# Tuning a nanobody against ferrous iron transport protein A

The nanobody in this design covers a patch of beta strands, an adjoining loop and the edge of a helix on ferrous iron transport protein A from Zhihengliuella. The surface mixes hydrophobic side chains with polar and charged ones. Structures and binding effects here are computed, not measured, and may be mistaken.

The target, possibly one domain of the protein: MGEEQTNEGTPPGDVEWIVTVEEKYRAQIGDVTAALESAGLRVDRVLKTLGIVCGSAGGDCRVAFASIEGVASVDAERSIRIAPPDSDVQ

The starting nanobody: QVQLVESGGGLVQAGGSLRLSCAASGSISIIIGMGWYRQAPGKQRDFLAVILLNGLTSYADSVKGRFTISRDNAKNTAYLQMNSLKVEDTAVYYCAADVLSPTGADYWGQGTQVTVSS

In silico complex, binder last:
């Protein structure tokens, strides 16, 4: 076992992403979800009422997901952080 | 099944603060997420904030730094602290939720009016 790629193939290296869909694209959340999947998001759950797509992907995917038509915001779900830069809650 | 009731709305002067509450009741399984939206007359409903069961939050850019969402899982209640209110924040504010159970049912509150006067 000399290879380090297994860190990428097992969830320890993955980030849980929360993607918020623009209101005008809510009815097309299926299309937004498909685009996110094509960009590498392994979708776990679609929260249709809230307009949110949850899933996992590598930690470098923020820009790719944020570039997708119909995405309003992209946030990471992490277990350990000093402080989230986009939140005043700690 | 699940009923959402908003409270805490009202009239406030620009620059002021309000705290909205959204209490969930009924046959509640796990509430995966709770969120806040608003709709001004003649406009589409706008996303404001969401909080997930694990505490992760997301905010619309228009309210970042002014609004804070939180939840009390023991009470199945979400809160929206709104600071530095502006006249353009005037709207009906709605709570929404997604639950774990298999339904496709939408869970929305009736809405609470927030009016910001200059």
């Amino acid at each position: 076992m000399g290879e380090e790629q297994t860190n990428e193939g097992t969830p320890p290296g993955d980030v849980e992403w929360i993607v918020t869909v623009e209101e005008k694209y809510r009815a097309q959340i299926g299309d937004v979800t498909a685009a996110l999947e094509s960009a590498g998001l392994r979708v776990d759950r679609v929260l249709k009422t809230l307009g949110i797509v949850c899933g996992s992907a590598g930690g470098d995917c923020r820009v790719a997901f944020a570039s997708i038509e119909g995405v309003a915001s992209v946030d990471a779900e992490r277990s350990i952080r000093i402080a989230p830069p986009d939140s005043d809650v700690q | 099944q699940v009923q959402l009731v908003e409270s805490g709305g009202g009239l406030v002067q620009a620059g002021g603060s309000l705290r909205l509450s959204c209490a969930a009741s009924g046959s509640i399984s796990i509430i995966i997420g709770m969120g806040w939206y608003r709709q001004a007359p003649g406009k589409q409903r706008d996303f404001l904030a969401v909080i997930l069961l694990n505490g992760l939050t997301s905010y619309a850019d228009s309210v970042k730094g002014r609004f804070t969402i939180s939840r009390d899982n023991a009470k199945n209640t979400a809160y929206l602290q709104m600071n530095s209110l502006k006249v353009e924040d005037t709207a009906v504010y709605y709570c929404a939720a997604d639950v774990l159970s298999p339904t496709g049912a939408d869970y929305w509150g009736q809405g609470t009016q927030v009016t910001v006067s200059s």

Numbering runs sequentially along each chain, without an antibody scheme. The target's strands contribute Ile18, Leu47 and Ile52, along with Thr20, Arg45, Ser73, Asp75 and Glu77. Its loop holds Lys48, Thr49 and Leu50, and the helix carries Glu23 and Arg26. Each variant makes substitutions in the running best, initially the starting nanobody, and is compared with it.

1. What does L56Y+D98S+D106M do across CDR2 and CDR3? Predicted affinity falls. The binder's Leu56 originally rests on the target's Ile18, Ala76 and Glu77. Its Asp98 lies against target Leu47, Thr49 and Leu50, hydrogen bonding to the loop backbone, while its Asp106 bonds to Thr49. The variant has no reliable pose, so the new contacts are unknown.

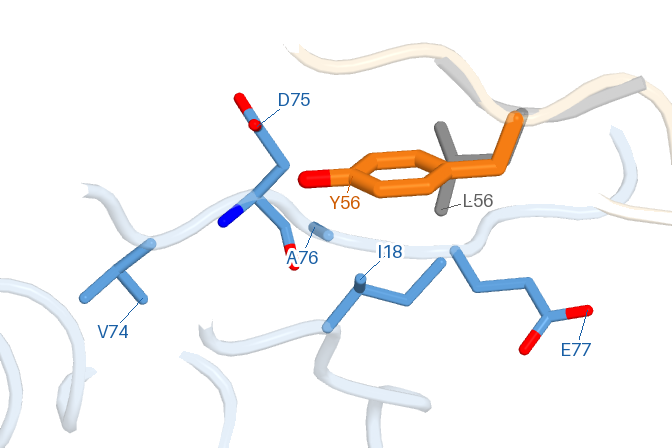
L56Y overlaid on the earlier pose near target Ile18, Ala76 and Glu77, with the old side chain gray, the new one orange and target residues blue. Only one of the repeated predictions is pictured each time, with dashes for its possible hydrogen bonds; a bond that most other predictions lack is treated as absent in the text.

2. How does L56Y+D98I fare? Again predicted affinity falls, with no dependable placement. The binder keeps Asp106, so losing that residue is not needed for a decline. Isoleucine cannot make Asp98's side-chain hydrogen bonds, though the larger Tyr56 could also contribute.

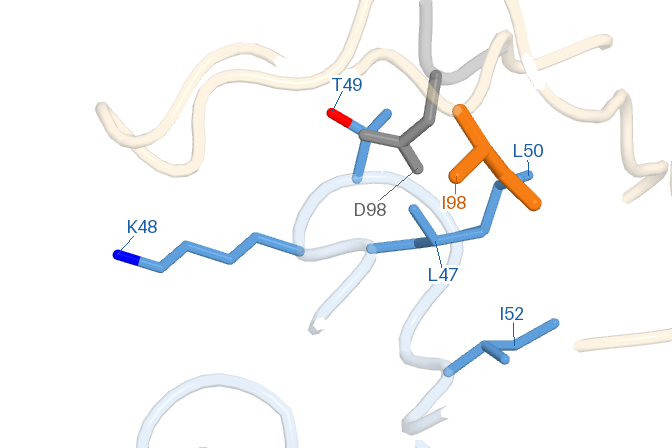
D98I overlaid on the earlier pose, beside target Leu47, Thr49 and Leu50.

3. What happens with A97K in CDR3? Predicted affinity drops. The binder's Ala97 only grazes target Thr49 and Leu50. A long, charged lysine may be hard to accommodate there, but the pose is too uncertain to tell.

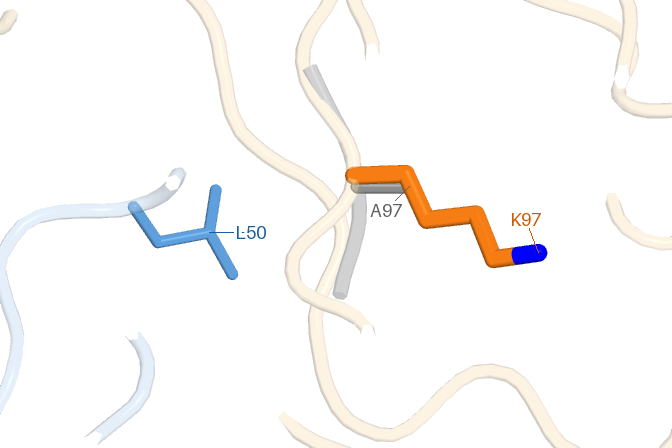
A97K overlaid on the earlier pose, near target Leu50.

4. And D98F by itself? It lowers predicted affinity and leaves the pose unresolved. This isolates the binder's position 98. A phenyl ring might seem a match for the target's Leu47 and Leu50, but aspartate can accept hydrogen bonds from the loop backbone, which probably matters more.

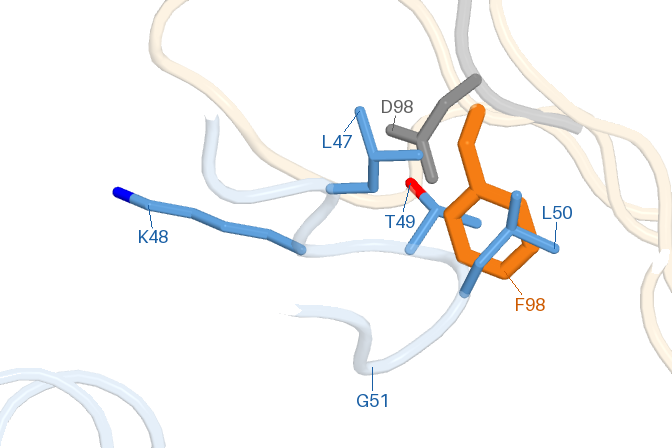
D98F overlaid on the earlier pose, against the target stretch from Leu47 to Gly51.

5. Where does G35E+D98Y+D106G lead? To a fall in predicted affinity, without a trustworthy pose. Both binder aspartates facing the target loop disappear, and CDR1 gains a charge where Gly35 brushes target Leu50. Any of these could be responsible.

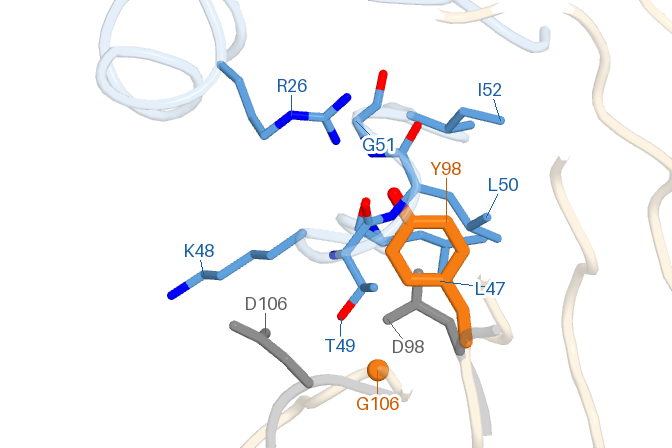
D98Y+D106G overlaid on the earlier pose, with target Arg26, Thr49 and Leu50.

6. What about G35D alone? Predicted affinity falls here too, and no convincing pose emerges. With either acid at binder position 35, the likely difficulty is fitting a charged group beside the target's hydrophobic Leu50, where glycine takes almost no room.

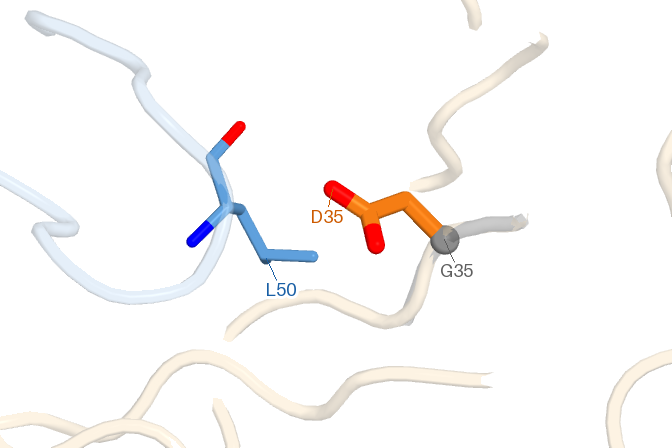
G35D overlaid on the earlier pose, next to target Leu50.

7. What comes of L53S+L56S+S101E? Predicted affinity rises, and this becomes the running best. The binder's Ser56 gives up leucine's contacts with target Ile18 and Ala76, stays against Glu77 and hydrogen bonds to the Arg78 backbone. Binder positions 53 and 101 make no lasting contact before or after, and its Ile32 loses contact with target Arg45. Serine plausibly suits this polar edge, but the three substitutions share the credit.

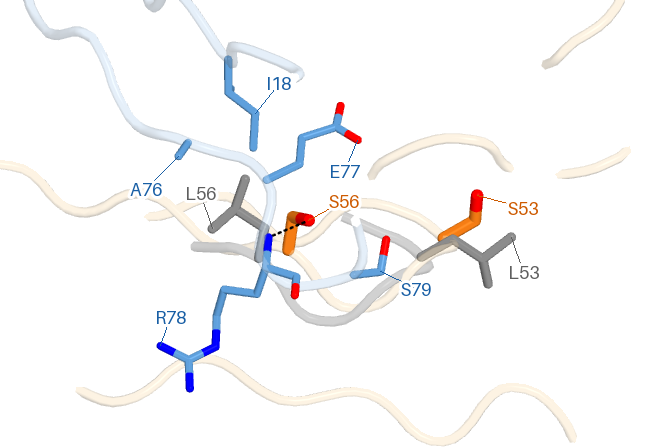
L56S+L53S near target Ile18, Glu77 and Arg78.

8. How does the new running best respond to N54Y+D98W? Predicted affinity falls sharply. The binder's Asn54 has been hydrogen bonding to target Glu77, and its Asp98 to the loop around Thr49. Large aromatics replace both, and the variant cannot be placed with confidence. The result fits the earlier losses at 98, though Tyr54 may add to it.

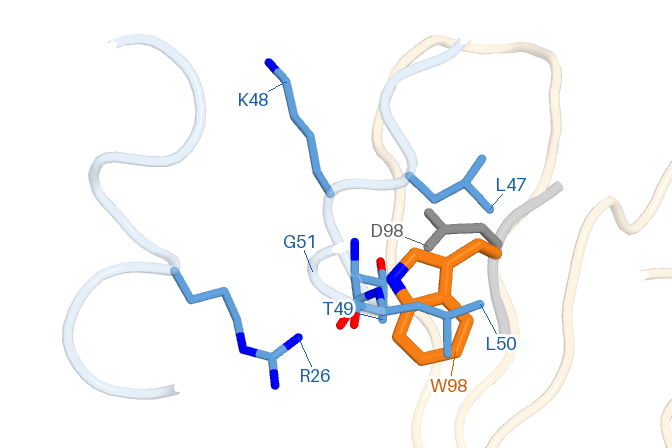
D98W overlaid on the earlier pose, with target Arg26, Leu47, Thr49 and Leu50.

9. What is the effect of S58V in CDR2? A large rise in predicted affinity makes it the running best. The binder's Ser58 hydrogen bonds to target Ser73 and Asp75, whereas valine packs against Ile18 and Asp75. Covering the hydrophobic Ile18 seems to be worth more than polar bonds that water could also supply.

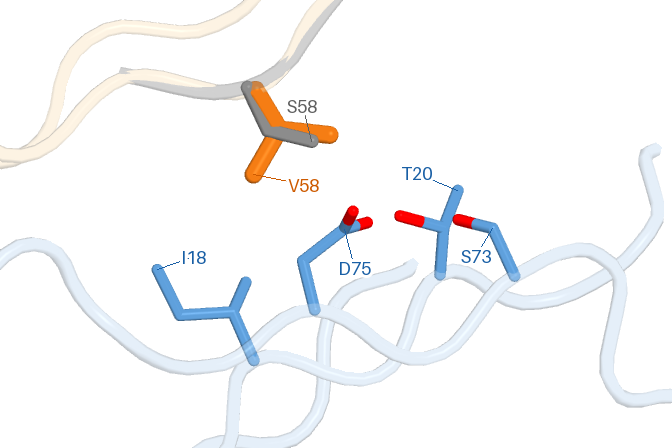
S58V among target Ile18, Thr20, Ser73 and Asp75, with the old binder overlaid on the new pose.

10. Does Y107H in CDR3 make a difference? Predicted affinity is essentially unchanged, and the binder keeps Tyr107. Either ring only skims target Thr49, so there is probably little to gain or lose.

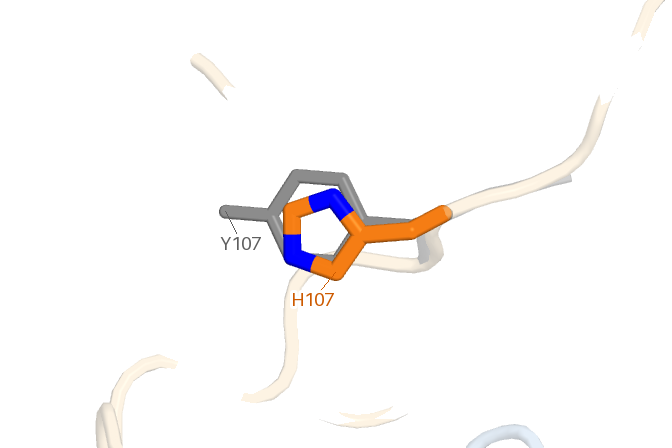
Y107H, with no target residue near enough to draw.

11. What follows from G33L in CDR1? Predicted affinity falls steeply, with no reliable pose. The binder's Gly33 lightly touches target Leu47 and Leu50. Leucine matches their chemistry, but there may be no room for it, or CDR1 may need a backbone shape that glycine allows.

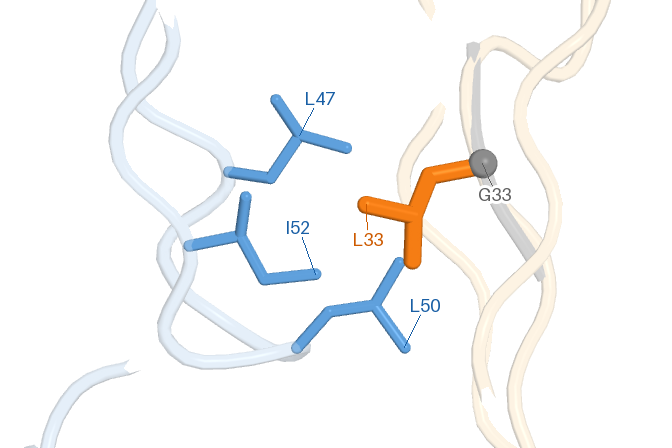
G33L overlaid on the earlier pose, near target Leu47, Leu50 and Ile52.

12. How does V50A+L52S+S56N play out in CDR2? The fall in predicted affinity is large, and the pose is uncertain. In the running best, binder Val50 sits on target Leu50 and Ile52, binder Leu52 covers Ile18, and Ser56 now hydrogen bonds to Glu77. Shrinking both hydrophobic side chains probably strips away useful packing, although Asn56 cannot be cleared of blame.

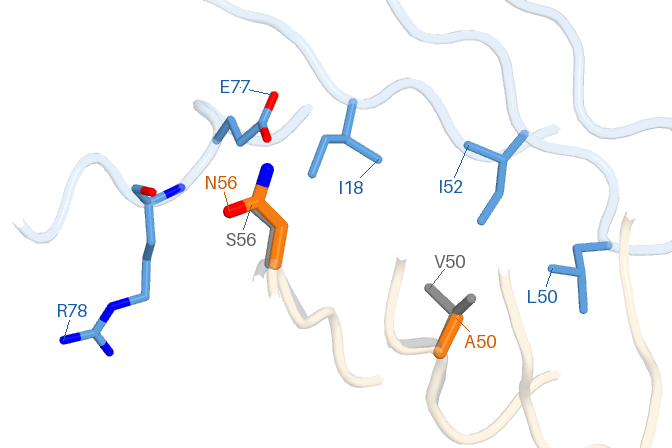
S56N+V50A overlaid on the earlier pose, with target Leu50, Ile52, Glu77 and Arg78.

13. And V50T on its own? Predicted affinity falls. Threonine has nearly valine's shape, with a hydroxyl replacing a methyl. It keeps the contact with target Ile52 but loses Leu50, and the binder's framework Arg45 stops packing against target Glu23. This spot appears to prefer a wholly nonpolar side chain.

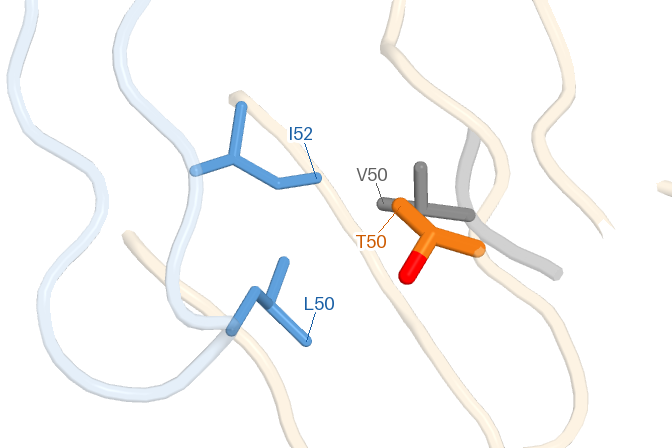
V50T beside target Leu50 and Ile52.

14. What does G33L+S53D+S56T produce? A steep drop in predicted affinity, along with a shifted pose. The binder's Leu33 reaches target Leu47, its Thr56 touches Glu77 and bonds to the Arg78 backbone, and its Trp108 gains Leu50. However, binder Ile32, Arg45 and Val50 lose their packing on target Leu47, Glu23 and Leu50, respectively. Binder position 53, which only brushed target Arg45, now puts a negative charge near Glu77. Repulsion may contribute, but G33L is already costly alone.

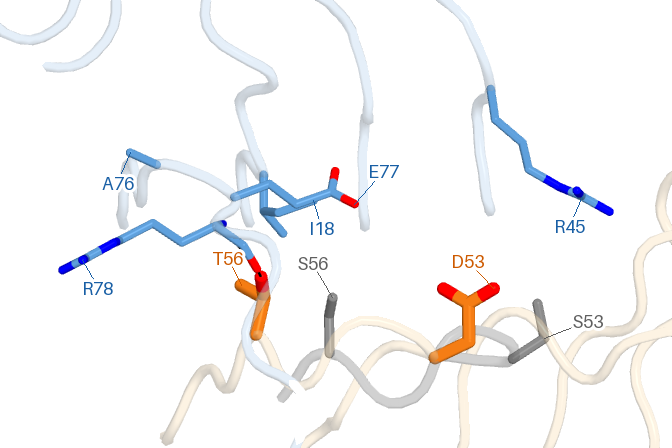
S56T+S53D with target Arg45, Glu77 and Arg78.

15. What happens with S56R+V58G? Predicted affinity falls a long way. The binder's Arg56 leaves target Glu77 to form a salt bridge with Glu16, and its Asn54 also loses the bond to Glu77. Binder Gly58 hardly reaches Ile18 or Asp75. An exposed salt bridge apparently cannot repay these losses, of which valine's packing may be the greatest.

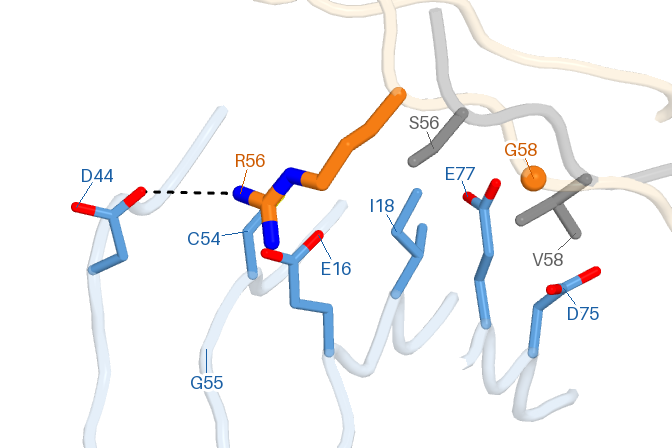
S56R+V58G with target Glu16, Ile18, Asp75 and Glu77.

16. How does I32L+N54G compare? Predicted affinity rises, and the pair joins the running best. The binder's Ile32 touches target Leu47, while Leu32 also reaches Arg45, whose long side chain offers some nonpolar surface. Binder Gly54 gives up the hydrogen bond to Glu77, so that bond looks dispensable. Better packing or a more relaxed CDR2 turn could explain the gain, and the two are not tested apart.

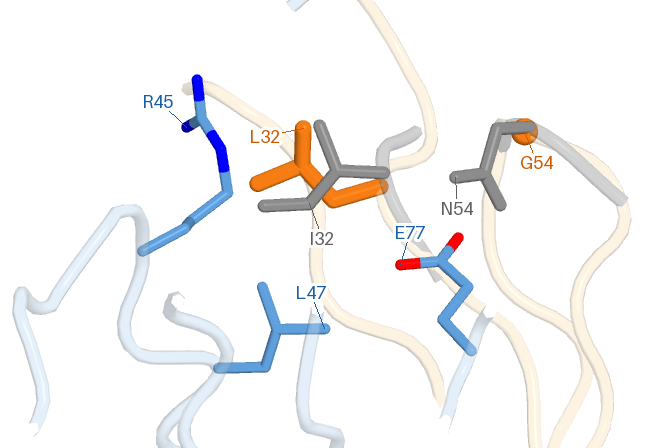
I32L+N54G near target Arg45, Leu47 and Glu77.

17. What is the result of M34V+A96L+D106Q? Predicted affinity falls heavily. Binder position 34 still only grazes target Leu50, while Leu96 presses on Thr49 where alanine hardly touched. Gln106 loses aspartate's hydrogen bond to Thr49, and the binder's framework Tyr37 and Trp108 lose their packing on Leu50 and Thr49, respectively. The added bulk may push the target loop out of its seat, though no substitution is isolated.

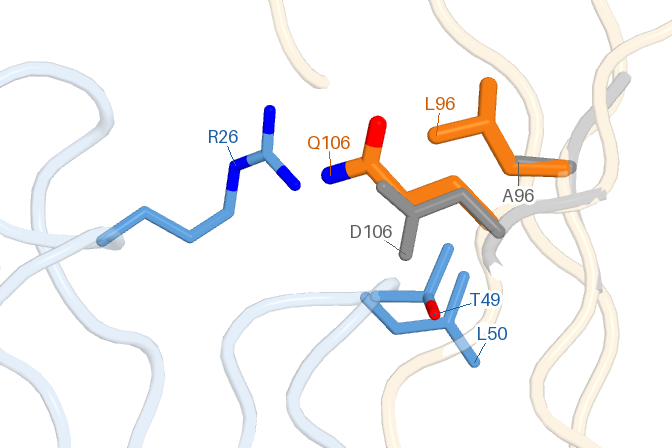
A96L+D106Q near target Arg26, Thr49 and Leu50, with the old binder overlaid on the new pose.

18. Does L100E in CDR3 change anything? Predicted affinity holds about level, and the binder retains Leu100. Neither side chain keeps up any contact with the target, which probably explains why such different chemistry matters so little.

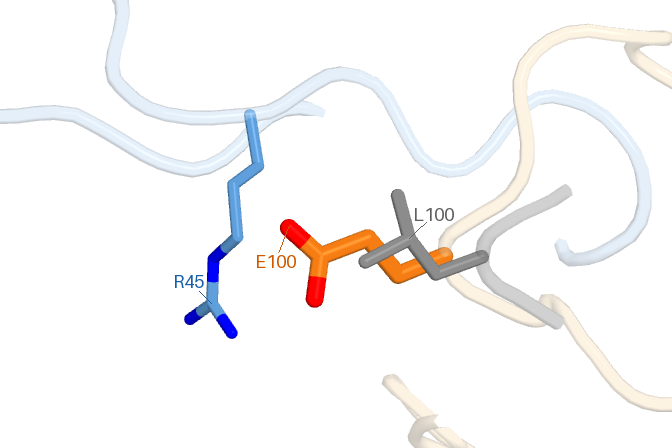
L100E with target Arg45.

19. Where does G33N+L100Y+D106K leave the binder? With a large fall in predicted affinity and no dependable pose. Binder Gly33, next to target Leu50, again gains a side chain, and the Asp106 that bonds to Thr49 reverses its charge. Both are likelier causes than position 100, which has no steady contact to lose.

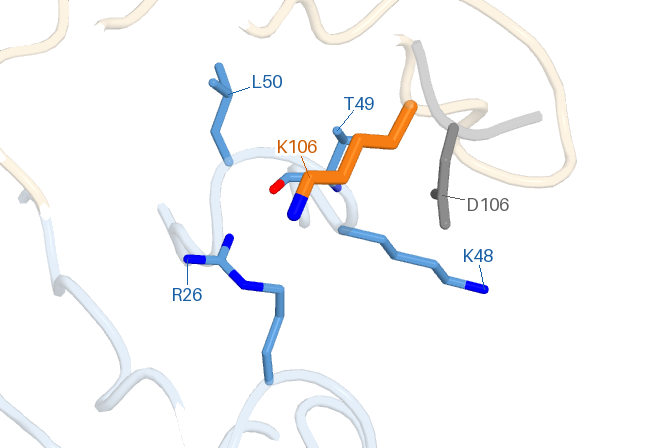
D106K overlaid on the earlier pose, near target Arg26, Lys48, Thr49 and Leu50.

The overall best is variant 16, carrying I32L+L53S+N54G+L56S+S58V+S101E. Its predicted affinity is far above the starting nanobody's, although the modelled interface is only moderately confident.

Its sequence: QVQLVESGGGLVQAGGSLRLSCAASGSISIILGMGWYRQAPGKQRDFLAVILSGGSTVYADSVKGRFTISRDNAKNTAYLQMNSLKVEDTAVYYCAADVLEPTGADYWGQGTQVTVSS

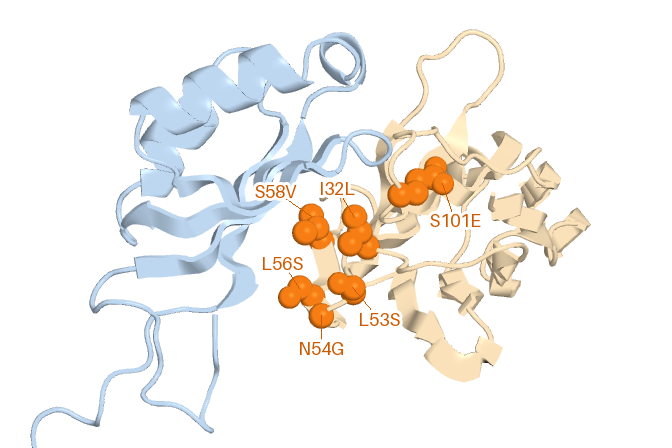
The final complex, with the target pale blue, the binder pale orange and side chains that differ from the start as orange spheres.

So what does this target want? At its Lys48–Leu50 loop, the predictions favor keeping the binder's Asp98, which hydrogen bonds to the backbone and to Thr49. Every variant replacing it loses predicted affinity. The same goes for Asp106, although it is only changed alongside other residues. The binder's framework helps too, with Tyr37 on target Leu50, Trp108 on Thr49 and Arg45 in a salt bridge with Glu23.

Across the target's strands, the predictions favor modest hydrophobic side chains on the binder: Val50 on Leu50 and Ile52, Leu52 and Val58 on Ile18, and Leu32 on Leu47 and Arg45. Val58 is the clearest single gain. Beside target Glu77, the binder's small, polar Ser56 appears suitable, though it is never tested alone.

The predictions argue against adding side chains at binder Gly33, charges at Gly35 or Ala97, or polarity at Val50. Binder positions 100 and 107 lie at the margins, where the single substitutions tried make little predicted difference.